Biochemist: The target is phospholipase A2 (isozymes PA3A/PA3B/PA5) from Heloderma suspectum.

Target sequence: GAFIMPGTLWCGAGNAASDYSQLGTEKDTDMCCRDHDHCENWISALEYKHGMRNYYPSTISHCDCDNQFRSCLMKLKDGTADYVGQTYFNVLKIPCFELEEGEGCVDWNFWLECTESKIMPVAKLVSAAPYQAQAETQSGEGR

Starting minibinder: GYEEKIKELDMLKELVKQSEDEEIKMRYVNKMIDIILEIKKDNPGNIKLKKFLFERYGDLLAEQLGLTPQEIYDIVVNQ

A model of the two together, with the target as the first chain:
């Protein structure tokens, strides 16, 4: 089964929410994850999309989504948010992608050799930017 | 049905094993990926079929893609 961070419904592989408005007890962190899960531009594990195959074992998202996600988590200055961010960006090192006009393959022969290309938006991988923990080591009560 | 696709997967698996050219091997692997994802999309609730695909093709895919067997299992069976 898919792991989801305790106290959240949206932070992990998949989600446990019954609808969009539902949040776990870690409400602020979960809102960041919920927004990220609703990114409109993503490529599933091993899927070919936007002229590129995602060879990562997880979904990769457009860099706008990952940048917003990182910023959302960092603003909370919270241990749970920092754990989620460190796991995604520092441990798993999940990349994002940008779309750039480029030559993308649109037709293949039986053996997946490209036989026709056109200028189209093509995904380009961008390495994960490090997440910097924002919570104090002495806990949120000491903040 | 998926039976024809499994015959194609078996053929591609053997082509990967026999190839010495990494670029050509990767073309065969990418076709295997496409077929497996299509089988999964066409049979979304068939867990037995997904486990069969992992058992038969998972180790080769893990080796060729540089992923762990558990990562392949999660993609093929749990997603």
């Amino acid at each position: 089964g898919a792991f989801i961070m305790p106290g959240t419904l949206w932070c992990g592989a998949g989600n446990a929410a019954s609808d969009y408005s539902q949040l776990g007890t870690e409400k602020d962190t979960d809102m960041c994850c919920r927004d990220h899960d609703h990114c409109e531009n993503w490529i599933s594990a091993l899927e070919y999309k936007h002229g590129m195959r995602n060879y990562y074992p997880s979904t990769i998202s457009h860099c706008d989504c990952d940048n917003q996600f990182r910023s959302c988590l960092m603003k909370l200055k919270d241990g749970t948010a920092d754990y989620v961010g460190q796991t995604y960006f520092n441990v798993l090192k999940i990349p994002c992608f940008e779309l750039e006009e480029g030559e993308g393959c649109v037709d293949w022969n039986f053996w997946l050799e490209c036989t026709e290309s056109k200028i189209m938006p093509v995904a380009k991988l961008v390495s994960a930017a490090p997440y910097q923990a924002q919570a104090e080591t002495q806990s949120g009560e000491g903040r | 049905g998926y039976e024809e696709k499994i015959k194609e997967l078996d053929m591609l698996k053997e082509l990967v094993k026999q190839s010495e050219d990494e670029e050509i091997k990767m073309r065969y692997v990418n076709k295997m990926i496409d077929i497996i994802l299509e089988i999964k999309k066409d049979n979304p609730g068939n867990i037995k079929l997904k486990k069969f695909l992992f058992e038969r093709y998972g180790d080769l895919l893990a080796e060729q893609l540089g992923l762990t067997p558990q990562e392949i299992y999660d993609i093929v069976v749990n997603q």

Structural biologist: Every structure and outcome here is computed, with no experimental confirmation.

Biochemist: What is Leu15Met + Asn30Tyr + Ile75Tyr in the binder likely to do to binding?

Structural biologist: Likely diminish it greatly. In the starting design, Leu15 rests on target Trp111, Asn30 hydrogen-bonds to target Arg53 and Tyr55, and Ile75 sits against target Ala45, Leu46 and Pro57. The tyrosines may be too bulky, but the mutant cannot be placed reliably, so the cause is uncertain.

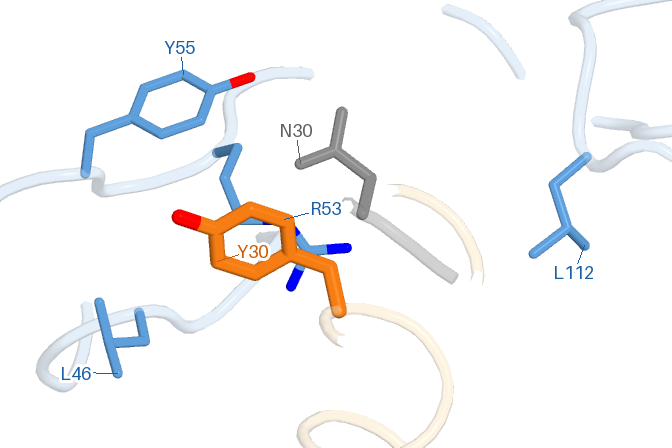
Asn30Tyr, with the old side chain in gray, the new in orange, and target Leu46, Arg53, Tyr55 and Leu112 in blue. Here and below, any dashes link polar atoms that lie close in one sampled model; only those that persist from model to model count as bonds in the text.

Biochemist: Is binding lost with Arg27Lys + Val29Phe?

Structural biologist: No, it's predicted to be preserved, and the start remains the running best. In binder helix 2, lysine gives up arginine's salt bridge to target Glu113, while position 29 makes no lasting target contact either way. New contacts may compensate, including a hydrogen bond from binder Lys31 to the backbone of target Phe110.

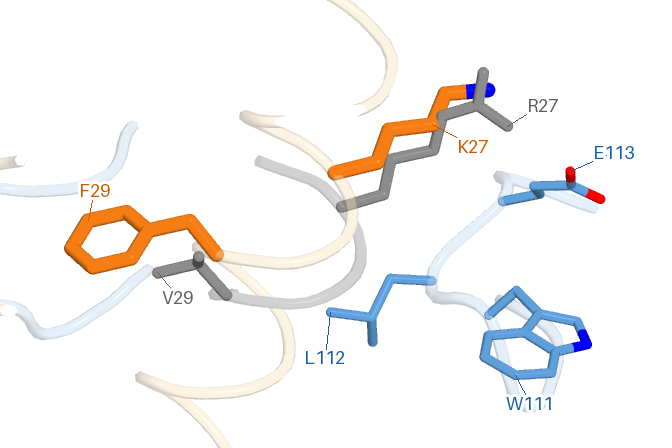
Arg27Lys + Val29Phe, with target Trp111, Leu112 and Glu113.

Biochemist: If Met26Phe + Asp34Ala were made, would it lose grip on the target?

Structural biologist: Yes, its grip is expected to loosen. Phenylalanine keeps methionine's contact with target Tyr55, but alanine cannot replace aspartate's salt bridge to target Arg53, and binder Asn30 lets go of that arginine too. That plausibly explains the drop, though neither substitution is tested alone.

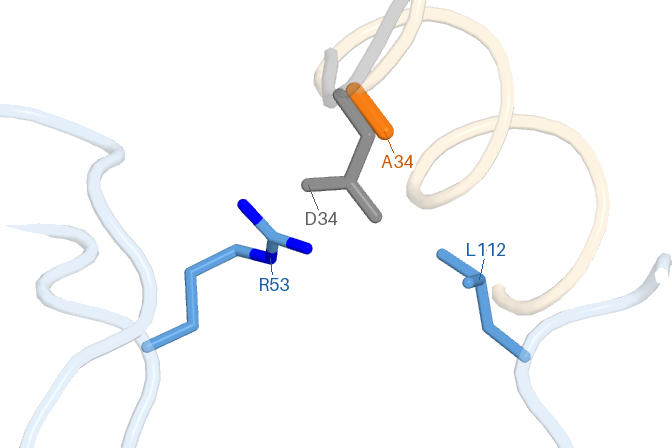
Asp34Ala, with target Arg53 and Leu112.

Biochemist: Can I order Arg27Trp + Leu67Tyr + Ile75Met without worrying about losing binding?

Structural biologist: No, predicted binding drops sharply. Tryptophan removes the charge that pairs with target Glu113, and the other substitutions reshape side chains lying against target Pro57. No dependable bound arrangement emerges, so I can't say which matters most.

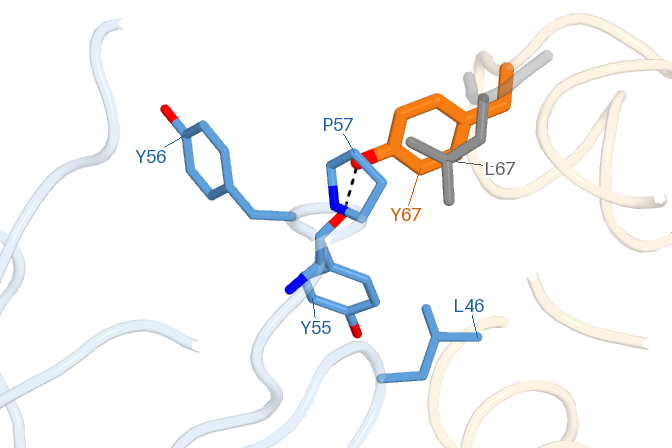
Leu67Tyr, with target Leu46, Tyr55, Tyr56 and Pro57.

Biochemist: Would Met26Gln + Arg27Lys + Asn30Glu be considered affinity-maturing?

Structural biologist: No, it erodes predicted affinity. Glu30 forms a salt bridge with target Arg53, and Lys27 keeps the bridge to target Glu113. However, Gln26 only grazes target Tyr55, while binder Lys31 and Ile33 come away from target Leu112 and Leu46, respectively. Lost nonpolar packing may outweigh the new charge pair.

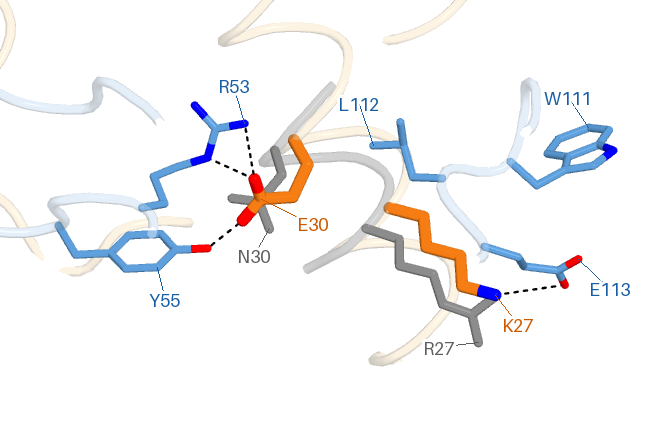
Asn30Glu + Arg27Lys, with target Arg53, Tyr55, Trp111, Leu112 and Glu113.

Biochemist: What is Tyr28Arg + Glu71Gln likely to do to binding?

Structural biologist: Likely enhance it, making this mutant the running best. Tyr28 lies against target Trp111, whereas Arg28 here just brushes target Leu112. In binder helix 4, position 71 touches target Pro57 before and after. Both substitutions make the binder's charge more positive, but the contacts don't explain the gain.

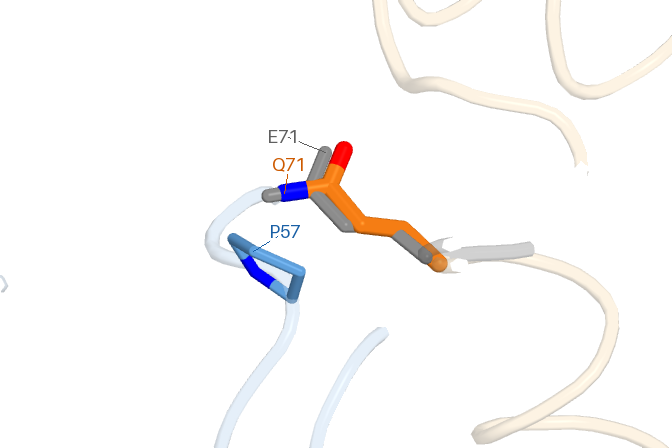
Glu71Gln, with target Pro57.

Biochemist: Is binding lost when Ile33Gln + Leu67Met + Ile72Tyr is added to that?

Structural biologist: Yes, predicted binding declines steeply. Ile33 spans target Leu46 and Arg53, but glutamine keeps only the leucine contact. Met67 and Tyr72 also settle against that leucine, while binder Gln71 leaves target Pro57. A polar amide may be costly in the nonpolar setting of position 33, or the larger Tyr72 may disturb the fit.

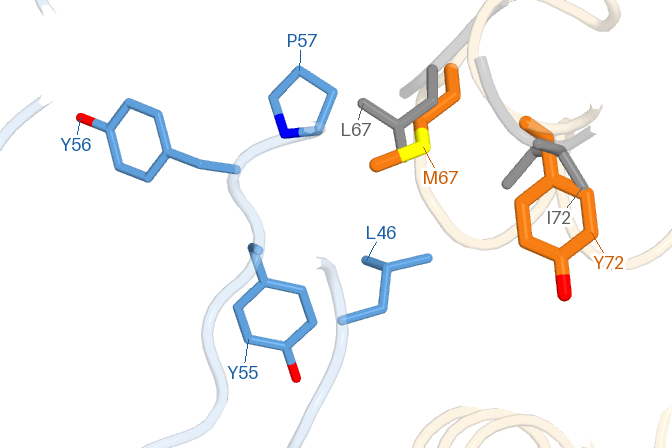
Leu67Met + Ile72Tyr, with target Leu46, Tyr55, Tyr56 and Pro57.

Biochemist: Would a Met26Gln + Leu67Met mutant lose grip?

Structural biologist: Yes, its modelled grip loosens. Gln26 turns a glancing contact with target Tyr55 into a hydrogen bond, and Met67 stays on target Pro57 as leucine does, so the contacts offer no clear cause. Both mutants containing Gln26 fare worse, perhaps because its amide is poorly repaid for shedding water.

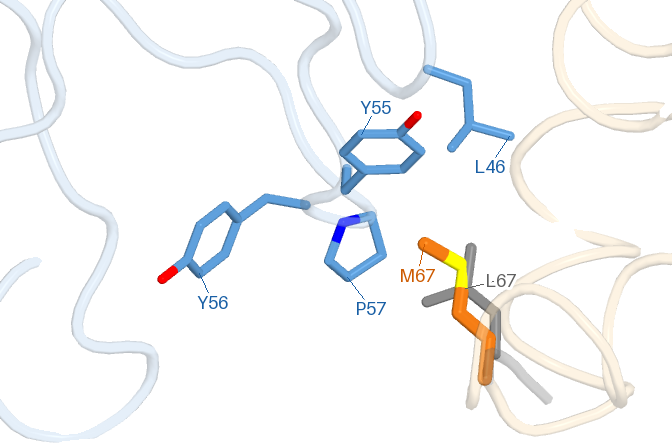
Leu67Met, with target Leu46, Tyr55, Tyr56 and Pro57.

Biochemist: Can I order Ile33Trp + Ile72Trp without risking binding?

Structural biologist: No, binding is expected to fall a long way. Ile33 sits against target Leu46 and Arg53, and Ile72 just reaches the same leucine. Large indole rings could crowd that patch or disrupt the binder's own helices, but without a trustworthy model of the complex, that is conjecture.

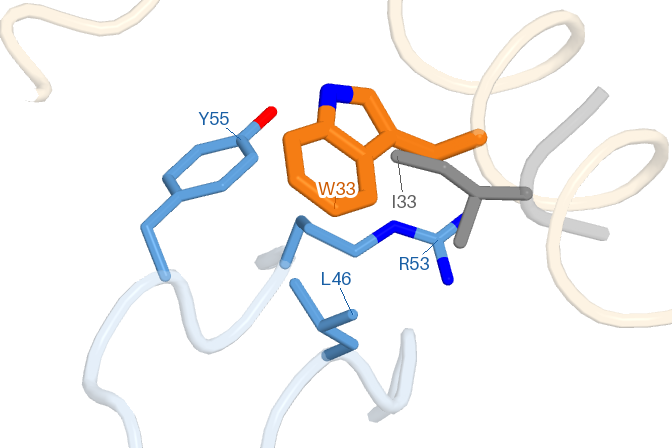
Ile33Trp, with target Leu46, Arg53 and Tyr55.

Biochemist: Would Arg27Lys + Glu63Lys + Leu67Met count as affinity-maturing?

Structural biologist: Yes, it matures predicted affinity and becomes the running best. Position 27 loses its salt bridge to target Glu113, position 63 stays off the interface, and Met67 keeps the binder loop on target Pro57, although binder Ile75 leaves that proline. Meanwhile, in binder helix 1, Met11 and Leu12 gain contact with target Phe110, and Leu15 with target Trp111. Covering those aromatic rings may supply the benefit, but no single substitution can take the credit.

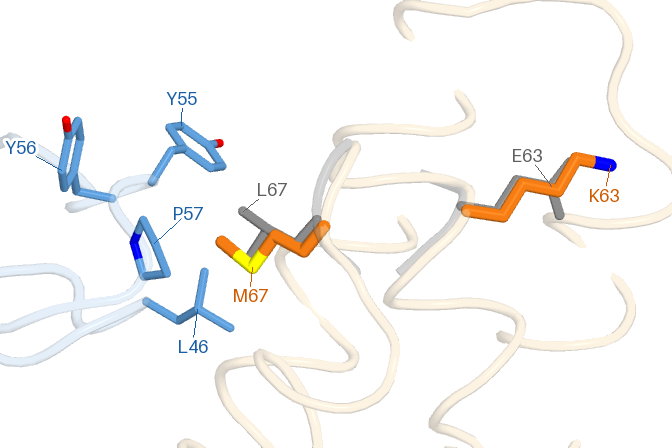
Leu67Met + Glu63Lys, with target Leu46, Tyr55, Tyr56 and Pro57.

Biochemist: On that background, what is Asn30Asp + Asn46Asp likely to do to binding?

Structural biologist: Likely enhance it slightly, and both substitutions carry forward. Asp30 keeps the hydrogen bond to target Tyr55 and makes a salt bridge with target Arg53, where asparagine offers a neutral hydrogen bond. Binder Gln79 also gains a hydrogen bond to the backbone of target Ala45. Adding charge without length at position 30 is a plausible cause, though binder Asp46, in a loop with no stable target contact, could act indirectly.

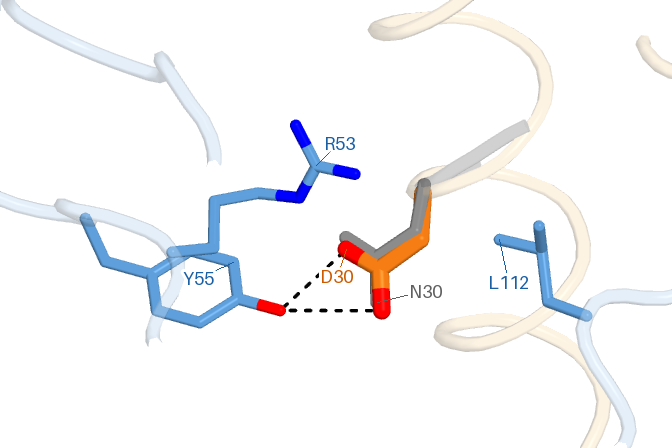
Asn30Asp, with target Arg53, Tyr55 and Leu112.

Biochemist: Is binding lost with Arg28Val + Lys31Arg?

Structural biologist: Yes, computed binding declines. In the running best, Arg28 leans on target Trp111, and valine does too. But Lys31 touches target Phe110 and Leu112, whereas arginine keeps only the leucine, and binder Asp30 shifts its packing from target Arg53 to Leu112. Lysine's slim chain may suit this nonpolar loop better than a broad guanidinium group.

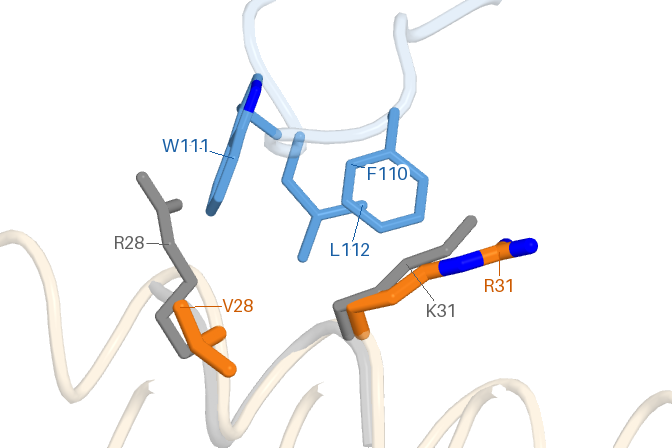
Lys31Arg + Arg28Val, with target Phe110, Trp111 and Leu112.

Biochemist: If Ile33Tyr + Leu37Tyr were made, would it lose grip?

Structural biologist: No, its predicted grip stays about the same, and the running best stands. Tyr33 holds target Leu46 but not Arg53, Tyr37 remains peripheral near target Glu47, and binder Met67 slips off target Leu46. So position 33 seems able to accept a ring and do without its arginine contact.

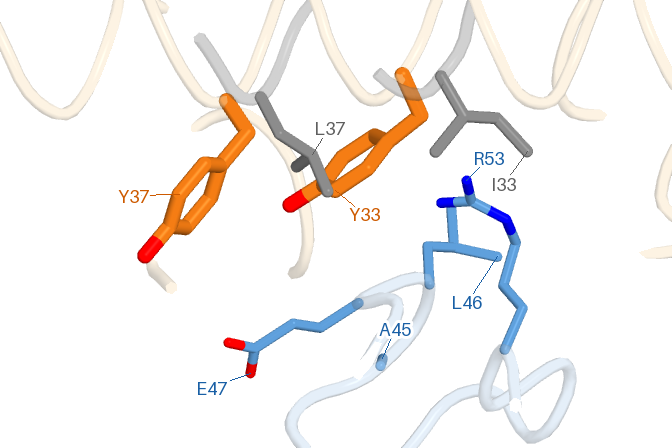
Ile33Tyr + Leu37Tyr, with target Ala45, Leu46, Glu47 and Arg53.

Biochemist: Can I order Lys31Met + Met67Tyr without worrying about binding?

Structural biologist: No, binding likely drops. Met31 adds target Trp111 to lysine's contacts, and Tyr67 stays on target Leu46 and Pro57 while hydrogen-bonding to the backbone of target Tyr55. However, binder Leu12 and Leu15 part from target Phe110 and Trp111. The local gains may come at the expense of helix 1.

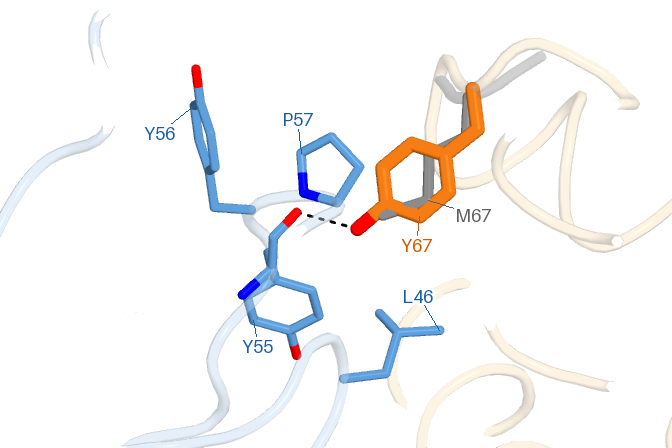
Met67Tyr, with target Leu46, Tyr55, Tyr56 and Pro57.

Biochemist: Would Arg28Leu + Lys31Trp be an affinity-maturing change?

Structural biologist: No, modelled affinity erodes. Position 28 loses target Trp111, and position 31 keeps target Leu112 but loses Phe110. Binder Lys27 gains a hold on that target loop, yet binder Met11, Leu12 and Leu15 all disengage from it. Again, losing helix 1 contacts may be the cost.

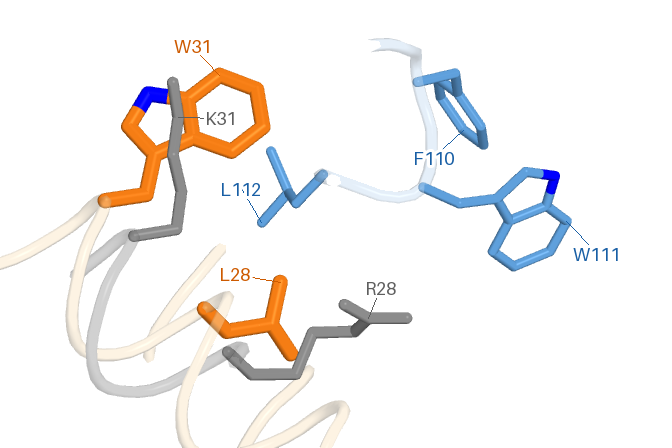
Lys31Trp + Arg28Leu, with target Phe110, Trp111 and Leu112.

Biochemist: What is Met67Leu + Val76Ile likely to do to binding?

Structural biologist: Likely nothing, so neither is kept. Leucine retains target Pro57 but loses methionine's contact with target Leu46, and position 76 stays out of the interface. This suggests that methionine is not essential at position 67.

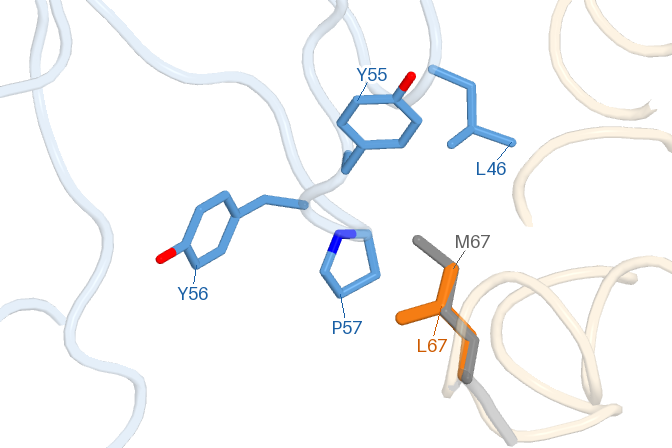
Met67Leu, with target Leu46, Tyr55, Tyr56 and Pro57.

Biochemist: Is binding lost with Leu15Ala + Asp30Glu + Leu37Lys?

Structural biologist: Yes, it's predicted to decline severely. Ala15 no longer reaches target Trp111, and Glu30 keeps the hydrogen bond to target Tyr55 but loses the salt bridge to target Arg53. Lys37 engages target Ala45, Leu46 and Glu47 more than leucine does, apparently without making up the difference. Glu30 does form that bridge in the earlier mutant, which also fares worse, so the missing bridge is no general explanation for glutamate.

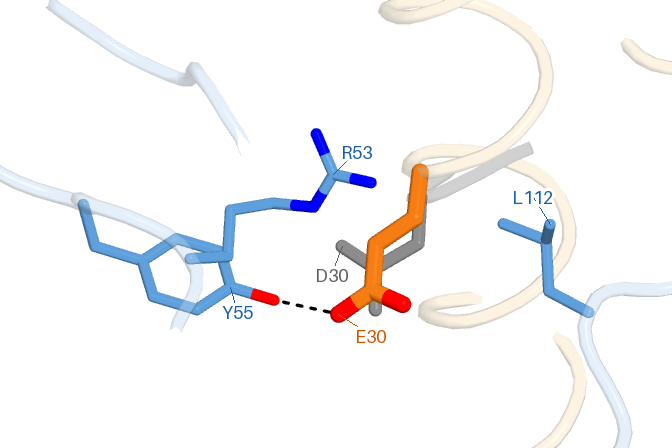
Asp30Glu, with target Arg53, Tyr55 and Leu112.

Biochemist: Would an Asp46Asn + Met67Tyr mutant lose grip?

Structural biologist: No, its expected grip is about the same, leaving the running best in place. Binder position 46 still makes no lasting target contact. Tyr67 keeps methionine's packing and adds hydrogen bonds to the backbone of target Tyr55 and Tyr56, without evident benefit. Its tolerance here suggests that Lys31Met is the liability in Lys31Met + Met67Tyr.

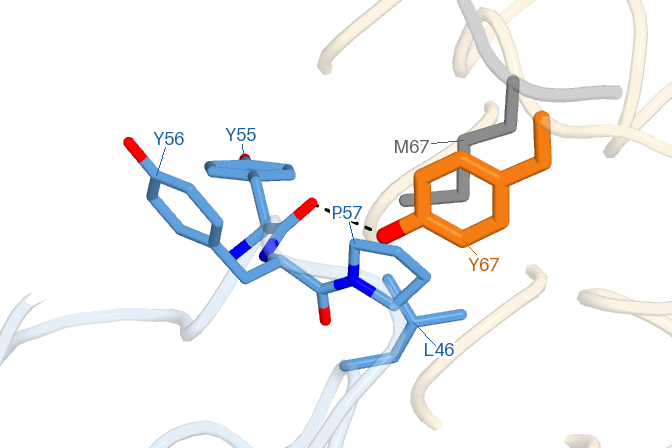
Met67Tyr, with target Leu46, Tyr55, Tyr56 and Pro57.

Biochemist: Which design comes out best overall?

Structural biologist: The one carrying Arg27Lys + Tyr28Arg + Asn30Asp + Asn46Asp + Glu63Lys + Leu67Met + Glu71Gln. It is predicted to bind far better than the start, with a confidently modelled interface.

Its sequence: GYEEKIKELDMLKELVKQSEDEEIKMKRVDKMIDIILEIKKDNPGDIKLKKFLFERYGDLLAKQLGMTPQQIYDIVVNQ

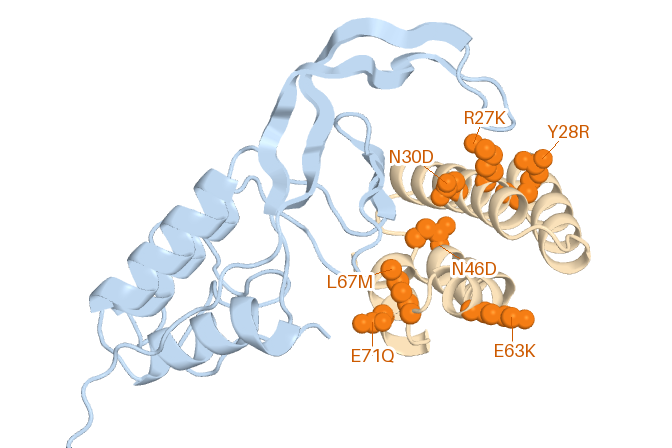
The whole final complex, with the target in pale blue, the binder in pale orange and side chains that differ from the start as orange spheres.

Biochemist: So what does this target want from a binder?

Structural biologist: The predictions favor short acidic side chains at target Arg53, flanked by nonpolar packing. Binder Asp30 and Asp34 pair with that arginine, and Asp30 also hydrogen-bonds to target Tyr55.

On one side, they favor covering target Phe110, Trp111 and Leu112 with binder Met11, Leu12 and Leu15, helped by the chains of Glu8, Arg28 and Lys31. Lysine looks safest at position 31, since mutants carrying arginine, methionine or tryptophan there all fare worse. A salt bridge to target Glu113 appears dispensable.

On the other side, they favor mostly hydrophobic partners for target Ala45, Leu46, Tyr55 and Pro57: binder Ile33, Leu65, Met67 and Ile75, with Gln71 alongside and Gln79 bonding to the backbone. Position 67 appears to tolerate leucine or tyrosine, and position 33 tyrosine.

They disfavor binders with glutamine at 26 or 33, alanine at 15 or 34, glutamate or tyrosine at 30, tryptophan at 33, aromatics at 72, or methionine or tyrosine at 75. Each of those appears alongside other substitutions, so treat them as cautions, with the individual effects unresolved.